# A nanobody against an acidic surface of a DinB-like protein

The target, a bacterial DinB-like domain-containing protein: MRRRRVVGAKYSARAGGFAGAPRSTMQTPGREGSLSMSRWNELAHFLYGNGFWYADPIREIHGIPEEDLFATPDPGGLCILWHVGHVAHRERLHFEHIIQGADEDGLMPPECEVFGAEWVAAEEVRAAVGSAQEVLEWVRDVRIQSHQYIASLTEEDFHRPAANGPPDLTVAHWVFLTVSHGALHIGRIQLLRNAIAGRRDNPC

The starting nanobody: QVQLQESGGGLVQAGGSLRLSCAASGNTSNIRLMGWYRQAPGKEREFVAGIGRRRAYYADSVKGRFTISRDNAKNTVYLQMNSLKPEDTAVYYCAASSSMSDSAYWGQGTQVTVSS

The site comprised loops and helical segments rich in acidic residues, with the target's Trp119 lying between its Glu113 and Glu124. The nanobody approached with all three complementarity-determining regions (CDRs) and part of its framework. Residues are numbered sequentially along each chain, not by an antibody scheme.

All structures were predicted, and every effect came from comparing computed interfaces rather than from measurement. Each mutant was compared with its parent sequence, the best design up to that point.

## CDR2 and CDR3 contacts with the target's helices and Trp119 loop

The first substitution was Tyr57 to Asp in CDR2. The tyrosine had hydrogen-bonded to the target's Glu124 and rested against that residue, Ala127 and Ala128. The mutant underperformed severely in silico and could not be placed reliably on the target. Aspartate probably sacrificed the ring's packing while bringing negative charge toward a glutamate.

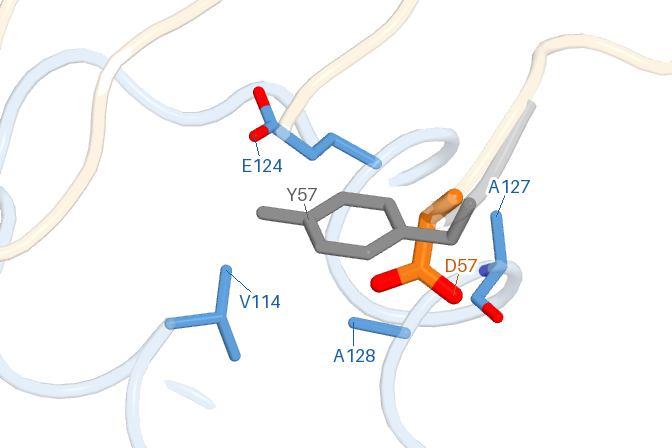
Tyr57 to Asp, overlaid on the parent's pose, with the old side chain gray, the new one orange and target Val114, Glu124, Ala127 and Ala128 blue. Here and below, any dashes link polar atoms that lie close in one sampled model; the discussion ignores those that don't recur across predictions.

In CDR3, Ser97, which lay against the target's Ala117 and Trp119, was changed to Leu. This mutant underperformed the parent sequence by a wide margin, and no dependable binding mode emerged. The space beside the tryptophan may have been too tight for a branched, bulkier side chain.

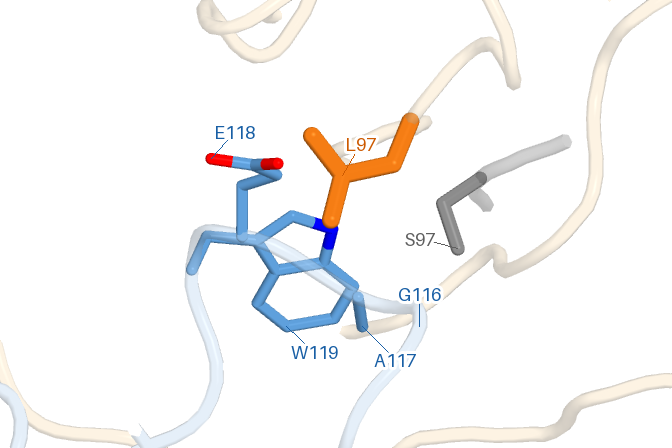
Ser97 to Leu beside target Gly116, Ala117, Glu118 and Trp119.

Tyr57 to Lys put a positive charge where the ring had met the target's Glu124, Ala127 and Ala128. It greatly underperformed in silico, leaving the arrangement of the complex uncertain. Since neither charge could replace tyrosine, the position probably depended on a flat ring bearing a hydrogen-bonding hydroxyl.

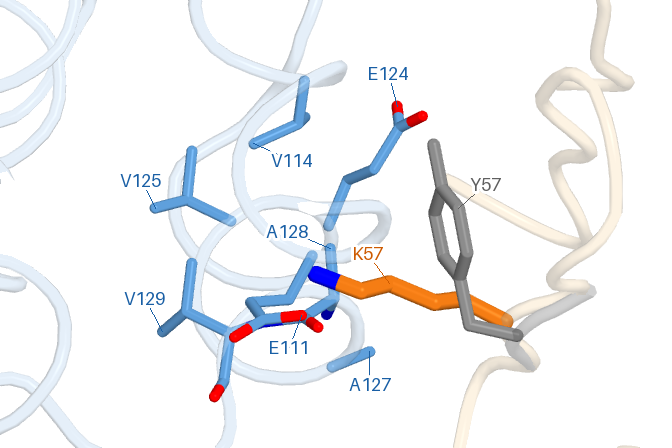
Tyr57 to Lys, overlaid on the parent's pose, among target residues including Glu111, Glu124, Ala127 and Ala128.

Ser99 to Asp altered a CDR3 residue that touched the target's Leu93 and hydrogen-bonded to its Glu104. The mutant underperformed, and its position on the target was unresolved. Replacing a hydrogen-bond donor with a carboxylate next to a glutamate plausibly introduced repulsion.

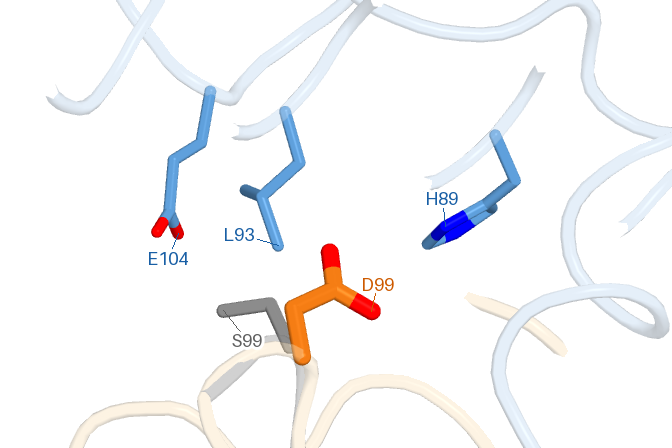
Ser99 to Asp near target His89, Leu93 and Glu104.

## Light contacts from target Trp119 to Ala127

Tyr58 to Phe removed the hydroxyl from a CDR2 residue that only grazed the target's Ala127. In silico, the mutant underperformed and gave no trustworthy pose. So faint an original contact did not explain the loss.

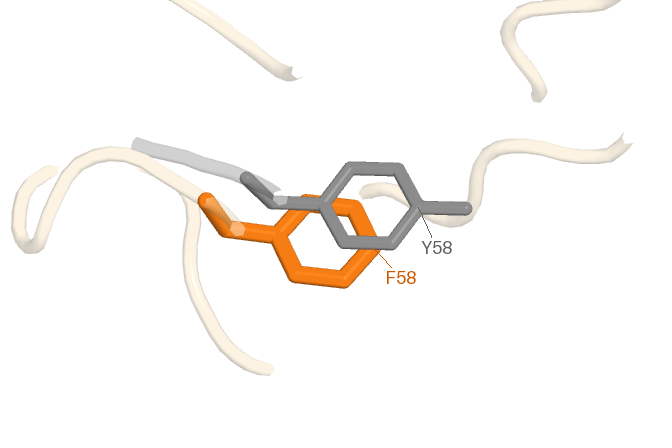
Tyr58 to Phe, with no target residue near enough to be drawn.

Its neighbor Ala59, at the fringe of the target's Glu123, was changed to Asn. The mutant performed on a par with the parent sequence, which was retained. Asparagine remained just as peripheral, but the nanobody shifted: its Phe47 backbone gained a hydrogen bond to target Glu123, and its Ala104 left target Trp119. These changes may have offset each other.

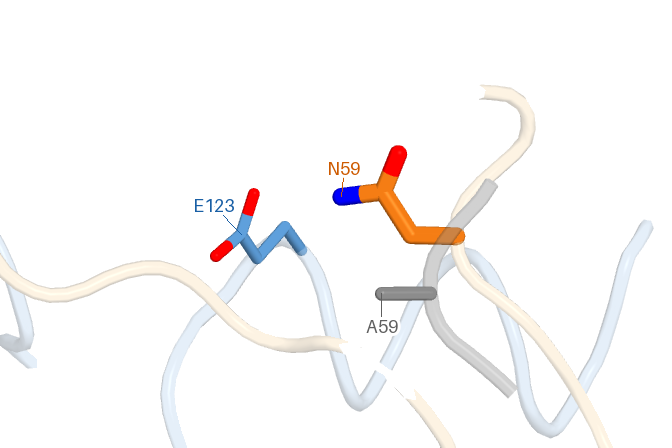
Ala59 to Asn beside target Glu123.

Gly50 to Val added a side chain at a CDR2 position that just reached the target's Glu124. The mutant underperformed heavily, with no convincing placement. Valine may have crowded the interface or strained a backbone conformation suited to glycine.

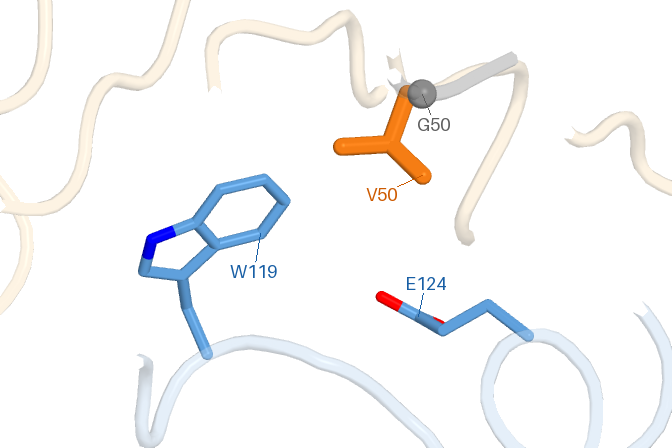
Gly50 to Val near target Trp119 and Glu124.

Ala96 to Tyr enlarged a CDR3 residue in marginal contact with the target's Trp119. This too underperformed greatly in silico, and the complex could not be modelled with confidence. The ring probably lacked room, a reminder that a light contact need not mean there is space to fill.

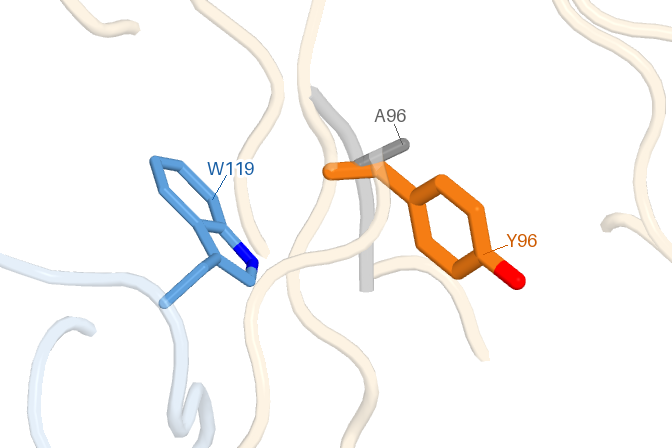
Ala96 to Tyr, overlaid on the parent's pose, beside target Trp119.

## The basic tip of CDR2

Arg55 to Ser shortened a residue that leaned on the target's Pro110 and hydrogen-bonded to the backbone of its Ala128. Performance was essentially unchanged, and the substitution was not kept. Serine still touched target Pro110 and formed hydrogen bonds to its backbone and to target Glu113. The binder's Arg54 also gained contacts with target Met108, Pro110 and Glu113, so an alternative network apparently compensated.

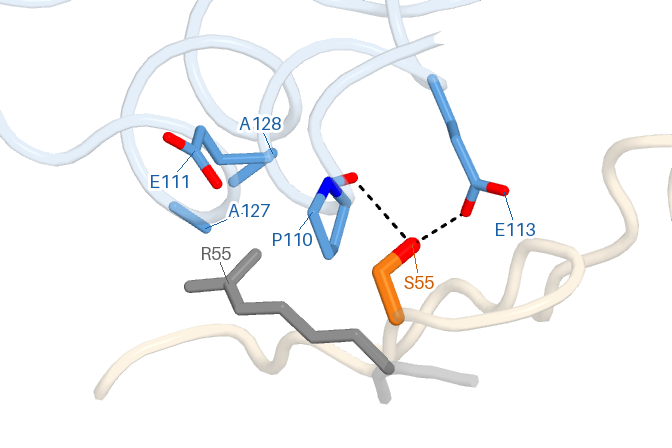
Arg55 to Ser among target Pro110, Glu111, Glu113, Ala127 and Ala128.

Arg53 to Lys preserved the charge of a residue whose backbone hydrogen-bonded to the target's Glu113. The mutant outperformed in silico and became the parent sequence. Lysine only brushed target Asp105 and Glu113. Elsewhere, the binder's Ser97 gained a hydrogen bond to target Trp119, while its Leu33 lost contact with target Glu113. The benefit may therefore have come from a small readjustment across the interface.

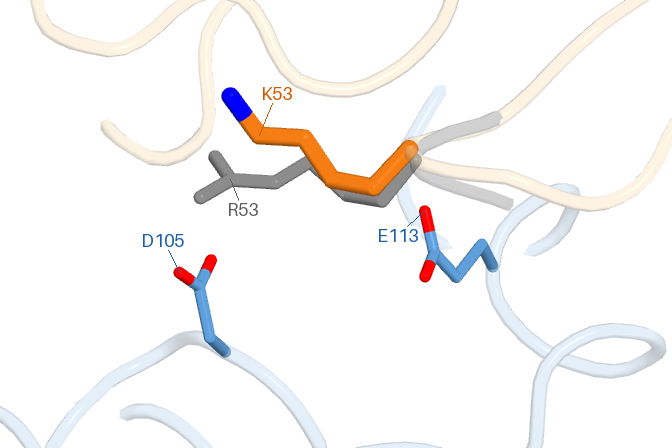
Arg53 to Lys near target Asp105 and Glu113.

## The margins of CDR3 and CDR1

Ser101 to Gln lengthened a CDR3 residue that, in this parent, skimmed the target's Arg90 and Gly116. The result was comparable to the parent's, so serine stayed. Glutamine engaged those residues no more closely, which suggested a permissive edge position, although the binder's Arg32 lost its salt bridge to target Glu104.

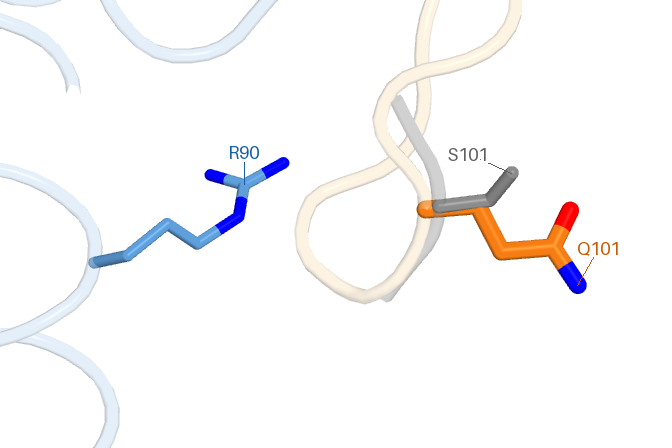
Ser101 to Gln beside target Arg90.

In CDR1, Met34, which scarcely reached the target's Trp119, was changed to Val. This mutant outperformed its parent in silico and was carried forward. Valine itself made no persistent target contact. In the framework, Tyr37 gained a hydrogen bond to target Trp119 while losing its contacts with target Ala121, Phe47 settled against target Ala127, and Glu44 left target Pro75. Because this position usually points into a nanobody's core, valine probably acted by adjusting how the neighboring surface was presented.

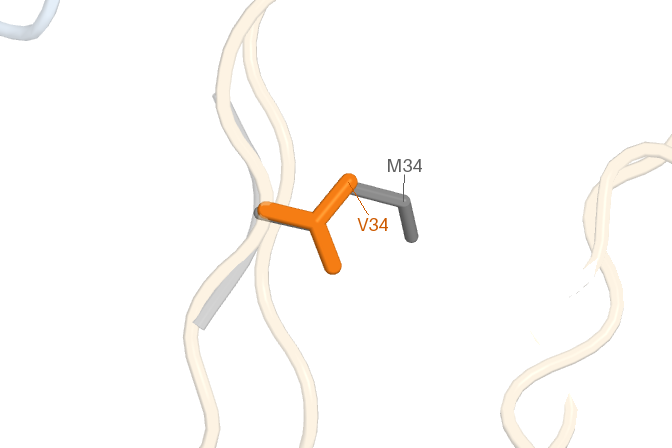
Met34 to Val, with no target residue within drawing distance.

## CDR2 along the target's helices

Ala59 to His placed a ring where alanine had made only glancing contact with the target's Glu123. The mutant underperformed in silico. Histidine pressed against that glutamate, and the binder's Glu46 came close to the same negative charge. The binder's Tyr37 also traded its hydrogen bond to target Trp119 for one to the backbone of target Ala121. Asparagine had been tolerated in an earlier parent, so the larger ring and the accompanying repulsion may have outweighed the added contact.

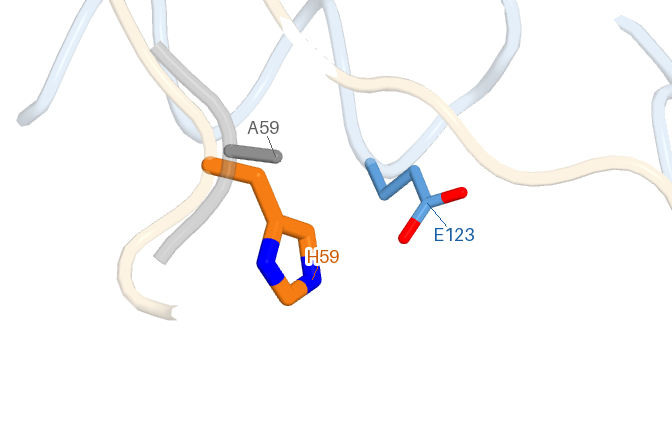
Ala59 to His beside target Glu123.

Tyr58 to Met replaced the ring at the edge of the target's Ala127 with a flexible chain. The mutant roughly matched the parent sequence and was set aside. Methionine was equally peripheral, and the binder's Trp106 lost contact with target Trp119. The contacts did not reveal why methionine was tolerated when phenylalanine, in an earlier parent, was not.

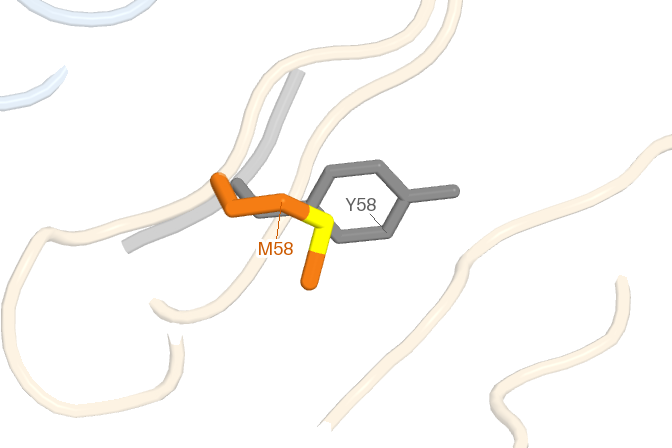
Tyr58 to Met, with no target residue close enough to appear.

Arg55 to His changed a residue that now lay against the target's Pro110 and Glu111 and still hydrogen-bonded to the backbone of its Ala128. In silico the mutant outperformed, and it became the parent sequence. Histidine preserved all those contacts, while the binder's Arg32 and Trp106 lost packing against target Glu104 and Trp119, respectively. A compact ring may have done the same job with less flexibility, though the contacts alone did not account for the gain.

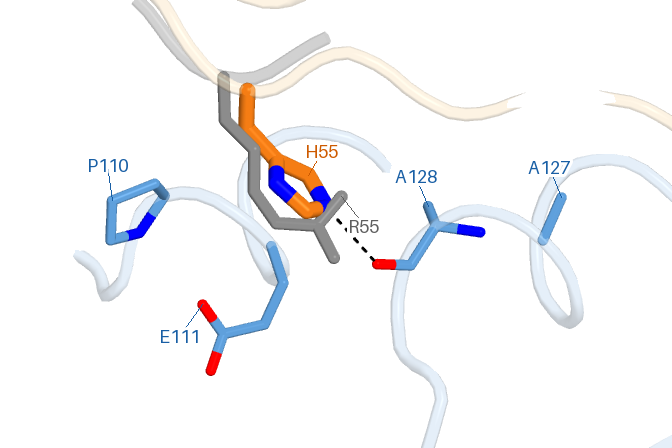
Arg55 to His among target Pro110, Glu111, Ala127 and Ala128.

The adjacent Arg54, then in slight contact with the target's Pro110, was changed to Lys. No appreciable difference resulted, and arginine was retained. Lysine found no stable partner on the target, so this conservative exchange probably gave up little.

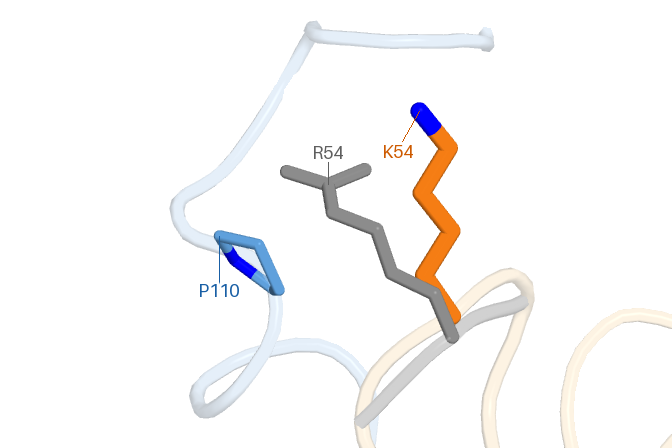
Arg54 to Lys near target Pro110.

## CDR3 against target Glu118 and Trp119

Asp102 to Tyr removed a negative charge that sat against the target's similarly charged Glu118. The mutant was level with its parent in silico and was not adopted. Tyrosine kept the contact, and the binder's Arg32 regained packing against target Glu104, but its Lys53 lost a backbone hydrogen bond to target Glu113 that was present in this parent. Any relief of repulsion was apparently small or offset.

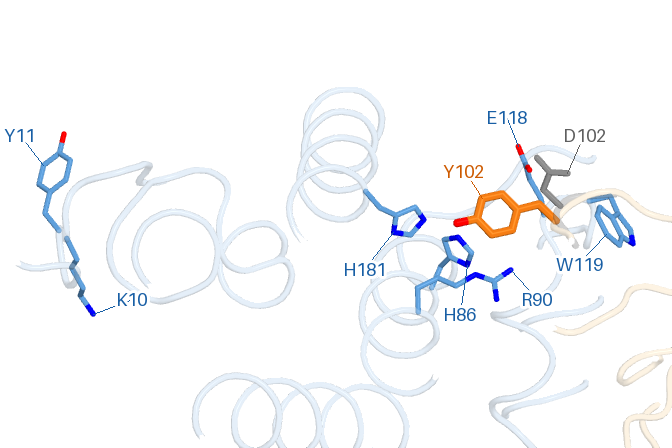
Asp102 to Tyr among target residues including His86, Arg90, Glu118 and Trp119.

Ala104 to Pro constrained the binder's backbone at a residue resting on the target's Trp119. The mutant outperformed in silico and was kept. Proline maintained that contact while the nanobody shifted. The binder's Arg32 exchanged salt bridges with target Asp105 and Glu113 for one with target Glu104 and also met target Ala117, while its Leu33 moved from target Trp119 to Ala117. A stiffer CDR3 may have favored this seating of CDR1.

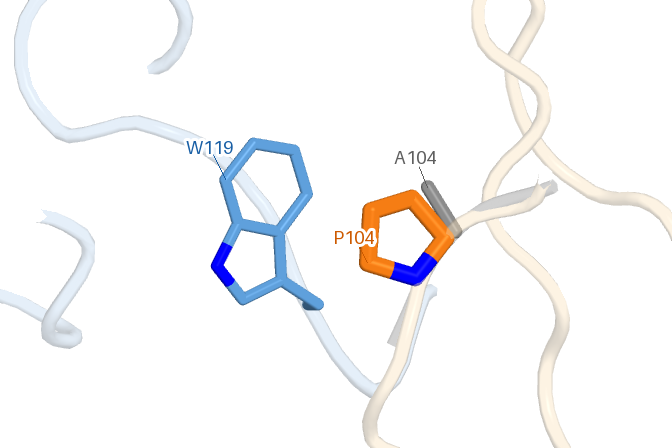
Ala104 to Pro beside target Trp119, with the old binder overlaid on the new pose.

## The interface as a whole

The best design had this sequence: QVQLQESGGGLVQAGGSLRLSCAASGNTSNIRLVGWYRQAPGKEREFVAGIGKRHAYYADSVKGRFTISRDNAKNTVYLQMNSLKPEDTAVYYCAASSSMSDSPYWGQGTQVTVSS

It combined Met34 to Val, Arg53 to Lys, Arg55 to His and Ala104 to Pro. It far outperformed the starting nanobody in silico, and its interface was predicted with confidence.

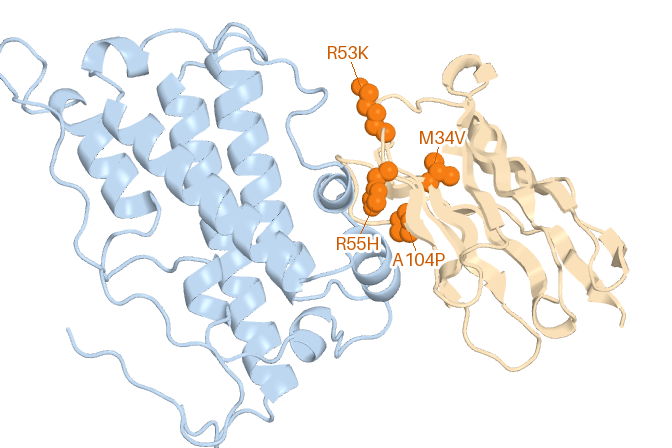
The final complex, with the target pale blue, the binder pale orange and the side chains that differ from the start as orange spheres.

The predictions favored a binder that surrounded the target's Trp119 without crowding it. In the best design, the binder's Tyr37 and Pro104 lay against this tryptophan, and its small Ser97 hydrogen-bonded to the tryptophan's backbone. Aromatic side chains covered the adjoining helix: the binder's Tyr37 and Tyr57 hydrogen-bonded to target Glu124, and its Phe47 spanned target Glu123, Glu124 and Ala127.

Basic side chains met the acidic patch, with the binder's Arg32, Lys53 and Arg54 paired with target Glu104, Asp105 and Glu113, respectively. Positive charge was not preferred everywhere, however, since histidine surpassed arginine at binder position 55. Compact residues likely to shape the binder itself, valine at 34 and proline at 104, were also favored.

The predictions argued against bulk at binder positions 50, 96 and 97, either charge in place of Tyr57, and an acid at 99, as well as phenylalanine at 58 and histidine at 59. They favored modest substitutions around a preserved set of aromatic contacts.